Editing a Minibinder Against a Nocardioides Lipoprotein

The target is a lipoprotein from Nocardioides, or possibly one domain of it. Its site combines a hydrophobic helix near the amino terminus with a surface of strands and loops.

Target sequence: MRGAAAVVLVGLLAAACSGADEGASDADRPSTSAHSPEAVVIRTKLTVAPTAGAEVVATGEVLEGSTLGDSPFCVGGAIKDSHANLDPEVEPLGLLARTITCPDGTVKVGFTPGQASGLKQTGTWTIASGTGAYEGLDGSGEFETTYDASDDALARETYTGTVTR

The binder has 71 residues in three helices, and starts as: SEDEEIIKKVEDMVSGVKALVERFPSVLESFIEYFEKVLKILNKEPDSELVEKIKELIKELLEELKEMAAQ

In silico complex, binder last:
């Protein structure tokens, strides 16, 4: 990675790399978490908003089976996807932004698409911020979206990865 | 190599962006604007095999996205 443009691309690529098992060396990853990493699984259903120029790209809901560590995560929480505020001079956390609204706070996630095949779309995600119970939440991982075969506007996703608090 | 790994990840992102825009046409114009700005920044970088390959991938992506926008 070389120069300012390389730094911008590294940000996008680092989010894409979070699912790769290449961080075996702690010397190459000096980022120190104050807390032990916890596994996260977020299962969602989404409806794509087809209106061009709309601020909202998709809406959805967090499904049963979503967990943060050993606890259910935000089941029934509302999802709103929007355009990320992309600035090529600033390292972005993703190409799109997702806000997850839970009874006890919110989580904002940046996500970037990766390979797609048929009805499946993969990609990466990174926690941008959190409020309430999720203040200070940080983490990243991979996602897989499966589009509905009968309705182009419907999708289900599974996010997997790790977070720290 | 590290450079080959970066190129593959950019290729994966390019593939994913094209597929995403087909499903979410509302993001098309903002992605075109963003990647045009990324290419502008890359054009100021010193030449290297890595930078040239990344530029090529972004140029091809932009061409395809602009074709979609013209339909």
């Amino acid at each position: 990675m070389r120069g300012a443009a390389a730094v911008v691309l590294v940000g996008l690529l680092a989010a894409a790399c979070s699912g790769a098992d290449e961080g075996a060396s702690d010397a190459d990853r000096p980022s120190t978490s104050a807390h032990s990493p916890e596994a996260v699984v977020i299962r969602t259903k989404l409806t794509v908003a087809p209106t061009a120029g709309a601020e909202v790209v998709a809406t959805g809901e967090v499904l049963e089976g979503s967990t943060l560590g050993d606890s259910p995560f935000c089941v029934g929480g509302a999802i709103k996807d929007s355009h990320a505020n992309l600035d090529p001079e600033v390292e972005p956390l993703g190409l799109l932004a997702r806000t997850i609204t839970c009874p006890d706070g919110t989580v904002k996630v940046g996500f970037t698409p990766g390979q797609a095949s048929g009805l499946k779309q993969t990609g990466t995600w990174t926690i941008a911020s959190g409020t309430g119970a999720y203040e200070g939440l940080d983490g990243s991982g991979e996602f897989e979206t499966t589009y509905d075969a009968s309705d182009d506007a419907l999708a289900r996703e599974t996010y997997t990865g790790t977070v720290t608090r | 190599s590290e450079d080959e790994e970066i190129i593959k990840k950019v290729e994966d992102m390019v593939s994913g962006v094209k597929a995403l825009v087909e499903r979410f046409p509302s993001v098309l114009e903002s992605f075109i604007e963003y990647f045009e700005k990324v290419l502008k920044i890359l054009n100021k970088e010193p030449d290297s095999e890595l930078v040239e390959k990344i530029k090529e991938l972004i140029k091809e992506l932009l061409e395809e996205l602009k074709e979609m926008a013209a339909q």

All structures and effects on binding here are a model's predictions, not measurements. Every edit is to the binder, and each mutant is made from and compared with the template, the best design so far.

The first mutant is Lys9Gln/Asp12Glu/Phe24Tyr. In helix 1, Lys9 touches target Cys17 and Asp12 hydrogen-bonds to target Gln115; in the following loop, Phe24 lies against target Val48 and Tyr147. The predicted outcome for engagement of the target is a loss. Gln9 meets target Leu13, Tyr24 trades Tyr147 for Val57, and Glu12 loses the hydrogen bond. Any of these could contribute.

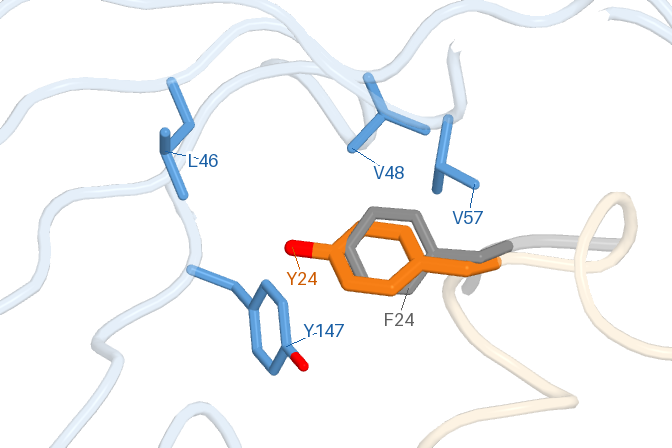
Phe24Tyr near target Val48, Val57 and Tyr147, with the old side chain gray, the new one orange and target residues blue. In every panel, a dashed line is a polar contact in that particular model; a bond that most other predictions lack is treated as absent in the text.

Ile41Ala/Glu45Gln alters Ile41 in helix 2, which touches target Ala5, Pro88 and Glu89, and loop residue Glu45, which bonds to the Ala5 backbone. The modelled grip neither tightens nor loosens, and the template stays. Ala41 only grazes Ala5, and Gln45 touches it without bonding, suggesting that these contacts contribute little.

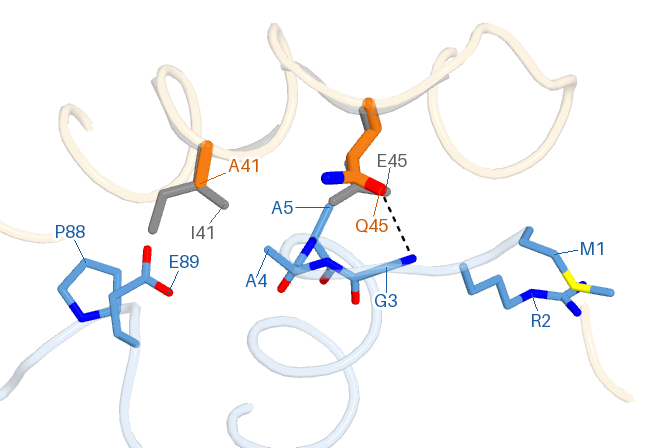
Ile41Ala and Glu45Gln near target Ala5, Pro88 and Glu89.

Asp3Asn/Asp12Asn/Phe31Gln changes Asp3, which has no lasting contact, Asp12, the partner of target Gln115, and Phe31, which rests on target Leu95 and Leu96 from helix 2. This is predicted to be a poorer binder than the template. Asn12 leaves Gln115, and Gln31 gives up both leucines to bond with target His83. A polar amide probably covers that hydrophobic patch poorly.

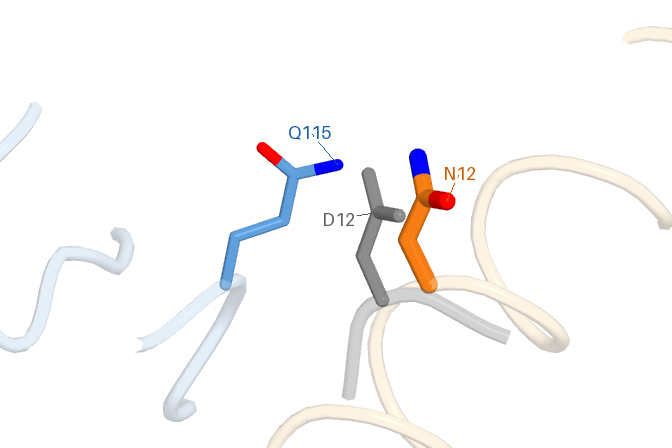
Asp12Asn beside target Gln115.

Lys9Arg/Asp12Phe/Glu45Phe replaces the residues touching target Cys17, Gln115 and Ala5, respectively. Its computed grip is looser than before. Arg9 and Phe45 find no steady partner, while Phe12 leans on Gln115 without bonding. Two hydrogen bonds go, apparently with little packing in return.

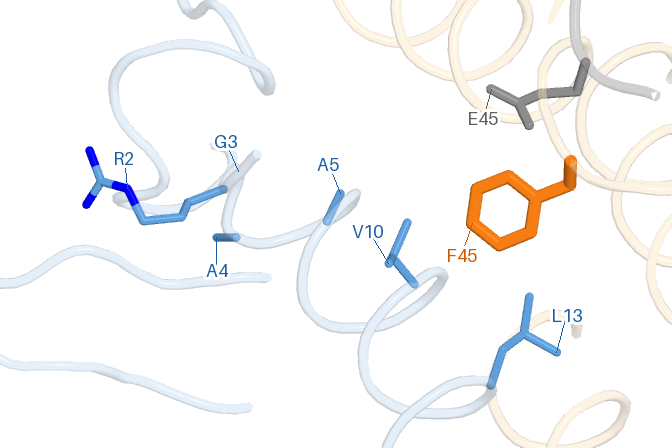
Glu45Phe near target Ala4, Ala5 and Leu13.

In Ala19Glu/Tyr34Phe, the original Ala19 grazes target Ala116 and Gln121, and Tyr34 sits among target Leu12, Leu86, Pro88 and Leu95. The mutant is predicted to be strongly affinity-lowering. It cannot be placed reliably on the target, so no contacts distinguish the added charge from the lost hydroxyl as the cause.

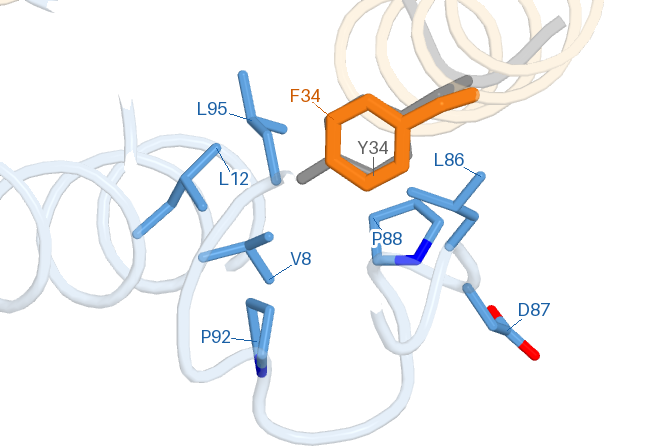
Tyr34Phe among target Leu12, Leu86, Pro88 and Leu95.

Gly16Leu/Ile41Tyr enlarges Gly16, whose backbone bonds to that of target Gly114, and Ile41, beside target Ala5, Pro88 and Glu89. The expected outcome for engagement is a large loss. Again the placement is uncertain. Backbones this close leave little room, so leucine may hold them apart, though the tyrosine could also interfere.

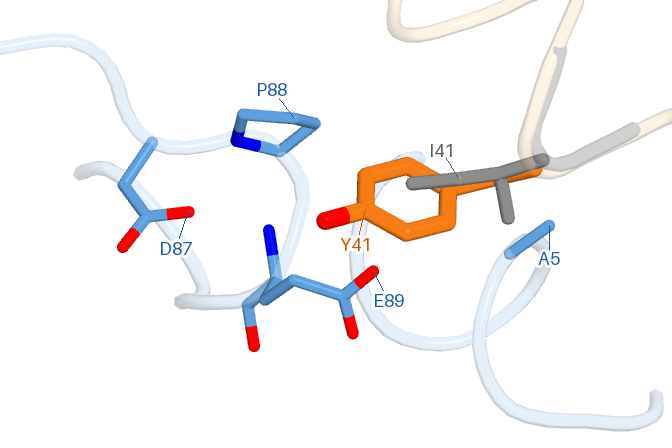
Ile41Tyr, laid onto the template's pose, near target Ala5, Pro88 and Glu89.

Lys9Gln/Ala19Phe/Phe24Tyr changes Lys9 by target Cys17, Ala19 at the edge of target Ala116 and Gln121, and Phe24 against target Val48 and Tyr147. The predicted grip tightens, and this becomes the template. Gln9 has no steady contact, but Phe19 covers Ala116, Gln121 and Tyr147. Tyr24 keeps the old contacts, adds target Pro50 and bonds to the backbone of target Asp152. Binder Gly16 now bonds to Gln121, and Ser26 to the Pro50 backbone. The first mutant shares two of these edits, so the difference presumably lies in gaining Phe19, keeping Asp12, or both.

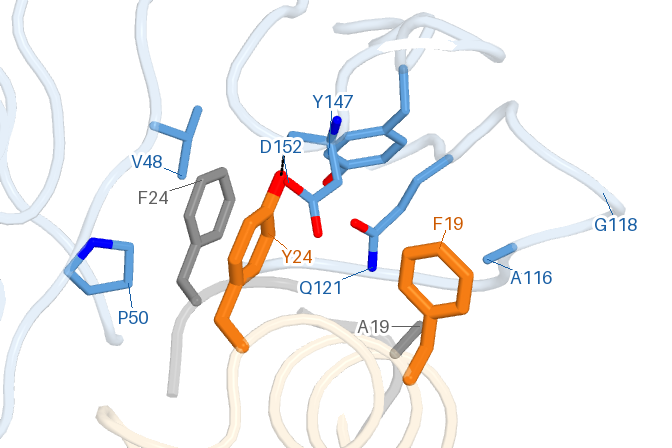
Phe24Tyr and Ala19Phe near target Val48, Pro50, Ala116, Gln121, Tyr147 and Asp152.

Phe19Ala/Val27Ile removes the ring over target Ala116, Gln121 and Tyr147, and enlarges Val27, which touches target Pro50 from helix 2. The model rates it a poorer binder than the template. Ala19 hardly reaches the surface, Ile27 grazes target His83, and the binder shifts, breaking Tyr24's bond to target Asp152. The ring plausibly helps seat this end of the binder.

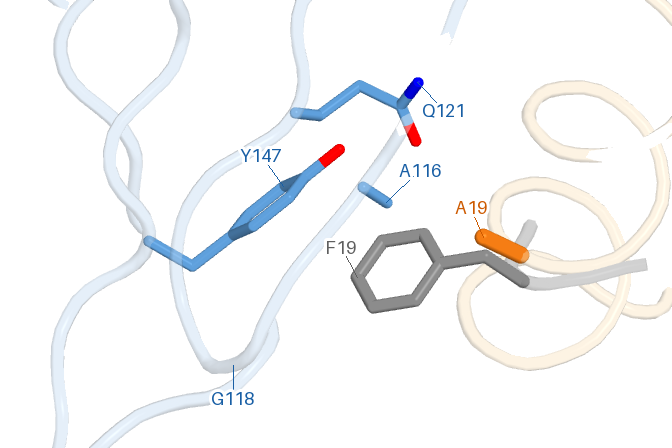
Phe19Ala near target Ala116, Gln121 and Tyr147.

Asp12Glu/Met13Leu/Ser30Val alters Asp12 and Ser30, hydrogen-bonded to target Gln115 and His83, and Met13, which touches target Thr112. Its modelled grip is far looser than before. Glu12 and Val30 touch their partners without bonding, and Leu13 moves to target Leu12. Binder Ser26 also loses its bond to target Pro50, so several polar losses may add up.

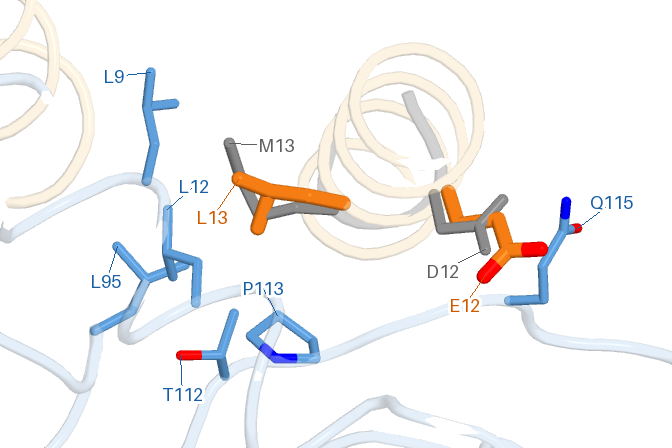
Met13Leu and Asp12Glu near target Leu12, Thr112 and Gln115.

In Arg23Met/Phe35Val/Leu42Glu, the old residues touch target Tyr147 and Asp152 (Arg23), Leu95 (Phe35) and Ala5 (Leu42). The mutant is computed to be strongly affinity-lowering. Met23 keeps both neighbors, Val35 loses Leu95, Glu42 bonds to the backbone of target Ala4, and the binder shifts. Lost hydrophobic cover and the missing positive charge beside Asp152 are both plausible causes.

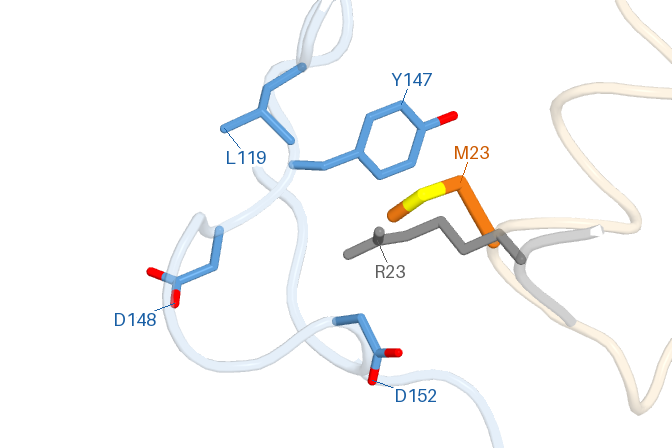
Arg23Met near target Tyr147, Asp148 and Asp152.

Gln9Trp/Gly16Asn replaces Gln9, which lacks a steady partner, and Gly16, whose backbone bonds to target Gln121. The predicted outcome for engagement is a large loss. No dependable arrangement of the complex emerges. This echoes Gly16Leu and suggests there is no room for a side chain, although neither edit is tested alone.

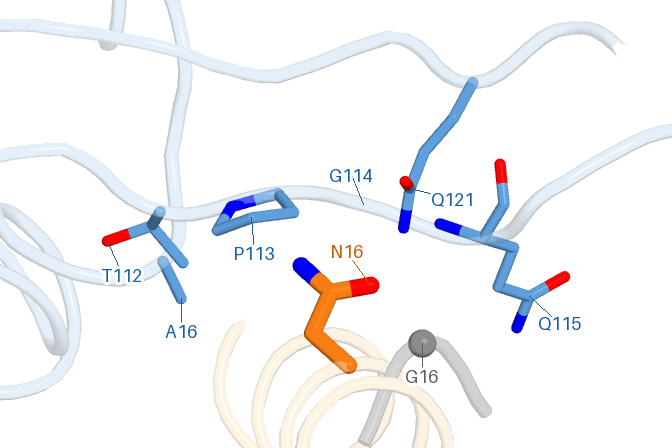
Gly16Asn near target Pro113, Gly114, Gln115 and Gln121.

Arg23Val/Tyr24Phe changes two neighbors of target Tyr147 and Asp152; Tyr24 also touches target Val48 and Pro50. The modelled grip loosens greatly. Val23 keeps only Tyr147, and Phe24 only Val48. Without the long cationic side chain and the hydroxyl, both links to Asp152 vanish, which probably frees this corner of the interface.

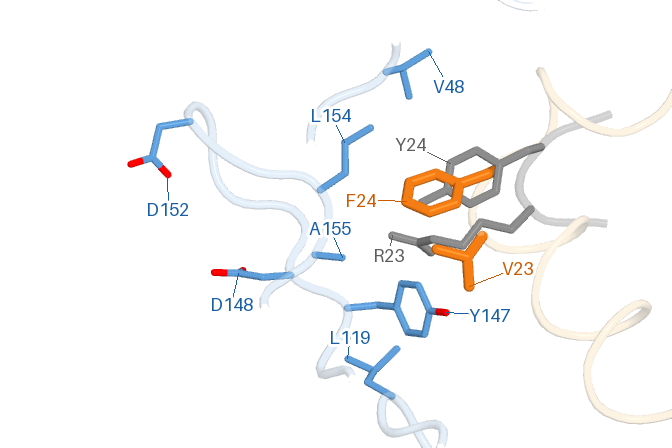
Tyr24Phe and Arg23Val near target Val48, Tyr147 and Asp152.

Ser26Ala/Glu45Lys alters Ser26, which bonds to the backbone of target Pro50 and touches Thr51, and Glu45, now only brushing target Met1 and Gly3. This is expected to bind more poorly than the template. The binder shifts, with Ala26 on target Ala54 and Lys45 against target Leu13, Ala16 and Cys17, bonding to the Leu13 backbone. These gains apparently cannot repay the lost hydrogen bonds of Ser26 and Tyr24.

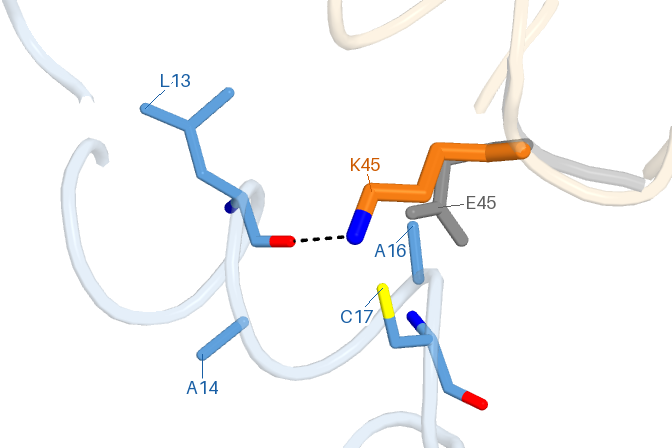
Glu45Lys near target Leu13, Ala16 and Cys17, with the old binder laid onto the new pose.

Val27Ile/Leu28Ala/Lys37Ile falls in helix 2, where Val27 touches target Pro50, Leu28 has no regular contact, and Lys37 touches target Pro88. The predicted grip is tighter than before, making this the template. Ile27 spans target Pro50, Val57 and His83, Ile37 meets target Leu86, and binder Arg23 gains a bond to the backbone of target Asp148. Added hydrophobic packing may explain the gain. Since Val27Ile is tolerated here, its earlier setback more likely reflects the removal of Phe19.

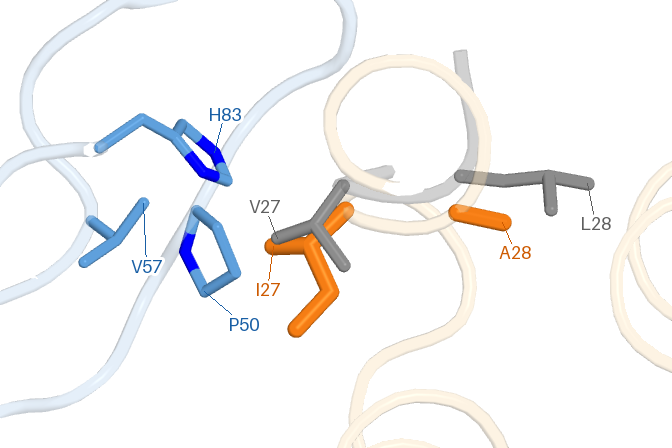
Val27Ile and Leu28Ala near target Pro50, Val57 and His83.

Gln9Asn/Tyr24Met/Ile37Leu changes Gln9, now against target Leu13 and Ala16, Tyr24, bonded to target Asp152, and Ile37, on target Leu86. The model classes it as strongly affinity-lowering. Asn9 just brushes Leu13 and Leu37 keeps Leu86, but Met24 retains only target Val48, and binder Ser26 loses its bond. The missing tyrosine is the likeliest cause, as methionine offers neither ring nor hydroxyl.

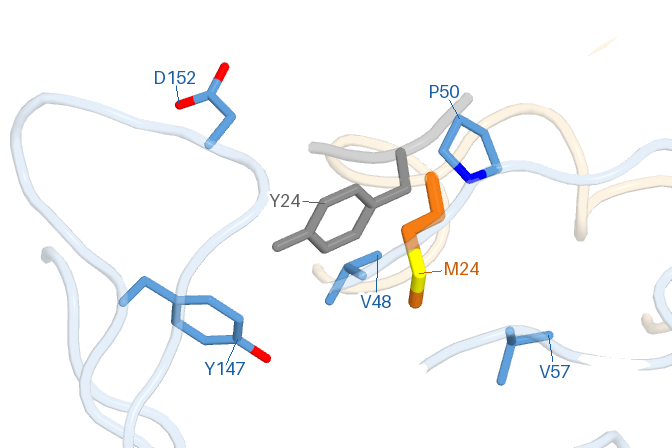
Tyr24Met near target Val48, Pro50, Tyr147 and Asp152.

Asp12Glu/Tyr24Ala lengthens the partner of target Gln115 and removes the ring lying among target Val48, Pro50, Tyr147 and Asp152. The computed outcome for engagement is a loss. Glu12 touches Gln115 without bonding, Ala24 scarcely reaches target Val48 and Ala49, and binder Ser26 again lets go. Tyr24 appears to support its neighbor's contacts as well as its own.

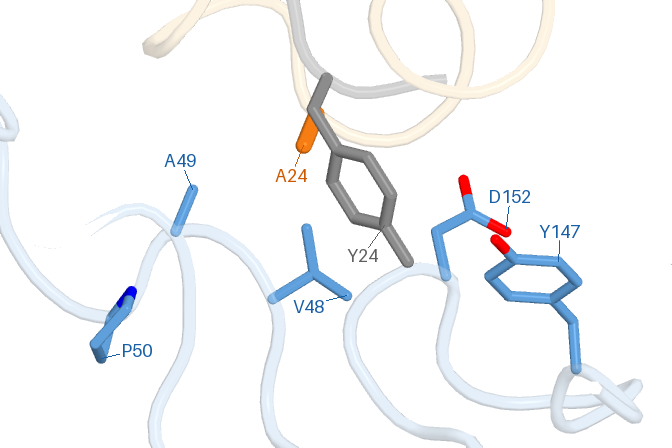
Tyr24Ala near target Val48, Ala49, Tyr147 and Asp152.

Asp12Glu/Tyr34Glu changes Asp12, bonded to target Gln115, and Tyr34, which lies on target Leu12, Leu86 and Leu95. The predicted grip tightens, and both edits enter the template. Glu12 again touches without bonding, and Glu34 keeps Leu86 and Leu95. Binder Leu20, Ile41 and Leu42 gain contacts with target Gln121, Pro88 and Ala5, respectively. These changes do not clearly explain the gain, but they show that the bond to Gln115 is dispensable here.

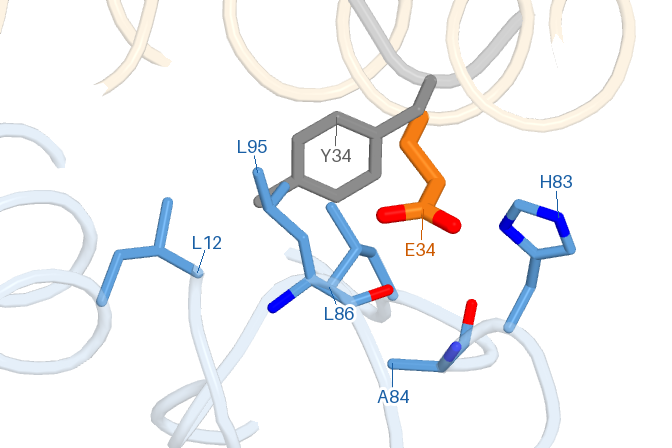
Tyr34Glu near target Leu12, His83, Leu86 and Leu95.

Ile27Gln/Leu42Ile replaces Ile27, now resting on target Pro50, and Leu42, on target Ala5. It is predicted to bind better than the template and takes its place. Gln27 bonds to the backbone of target Val57, and Ile42 meets target Leu9. Binder Glu34 gains contact with target His83 and a bond to the Asn85 backbone. Helix 2 may benefit from satisfying exposed backbone groups, though neither edit is isolated.

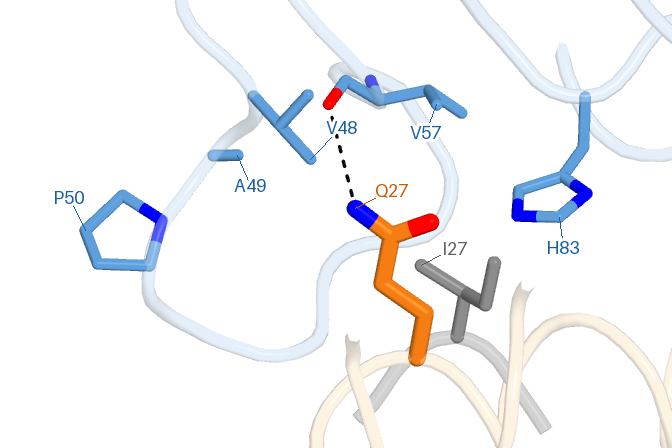
Ile27Gln near target Pro50, Val57 and His83.

Phe31Met/Glu34Phe/Ile41Tyr alters Phe31, on target His83, Leu95 and Leu96, and Ile41, on target Val8, along with Glu34, which bonds to target His83, Ala84 and Asn85. The modelled grip is far looser than before. Met31 keeps only Leu95, Tyr41 moves to target Ala4 and Pro88, and Phe34 touches target Leu86 and Leu95 but makes no hydrogen bonds. Losing that network and the ring at 31 probably outweighs the new packing.

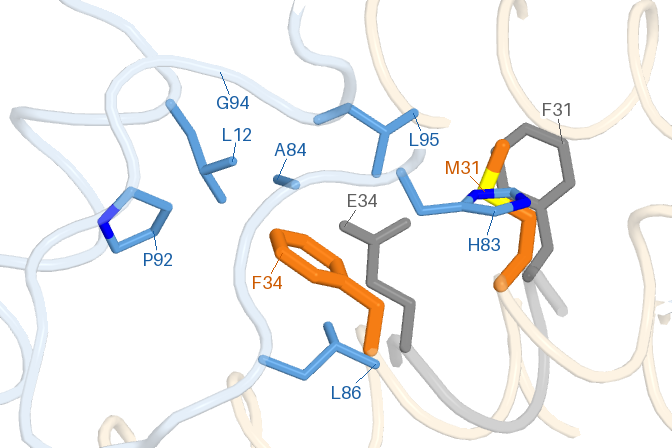
Glu34Phe and Phe31Met near target His83, Ala84, Leu86 and Leu95.

The best design is therefore the Ile27Gln/Leu42Ile mutant, predicted to bind far better than the start, with a confidently modelled interface. Relative to the start, it carries Lys9Gln/Asp12Glu/Ala19Phe/Phe24Tyr/Val27Gln/Leu28Ala/Tyr34Glu/Lys37Ile/Leu42Ile.

Final sequence: SEDEEIIKQVEEMVSGVKFLVERYPSQAESFIEEFEIVLKIINKEPDSELVEKIKELIKELLEELKEMAAQ

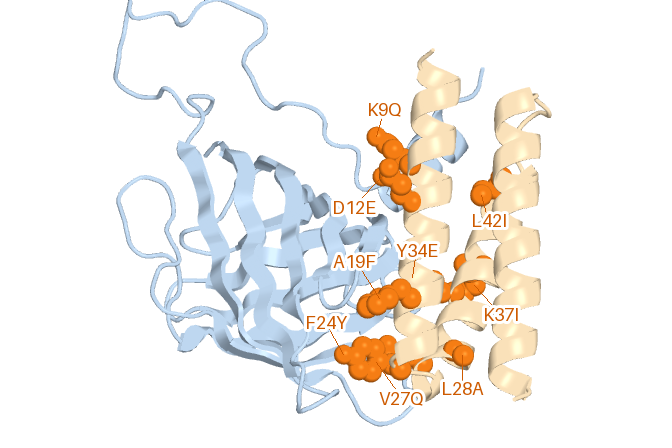
The final complex, with the target pale blue, the binder pale orange and side chains that differ from the start as orange spheres.

For this target, the predictions favor a cluster of binder residues around target Gln121, Tyr147 and Asp152: glycine at 16 for close approach, an aromatic ring at 19, arginine at 23 for a salt bridge to Asp152, and tyrosine at 24 to pack and bond to the backbone. Along helix 2, they favor hydrogen-bonding side chains at 26, 27 and 34, facing target Pro50, Val57 and His83 to Asn85, with phenylalanines at 31 and 35 covering target Leu95. Aliphatic residues at 38, 41 and 42 suit the target's hydrophobic helix, while 12 and 45 allow some variation.

The predictions disfavor a larger residue at 16, replacing Arg23 or Tyr24, shrinking the rings at 19, 31 and 35, and placing phenylalanine at 34 or tyrosine at 41. Because every mutant combines edits, each preference remains an inference.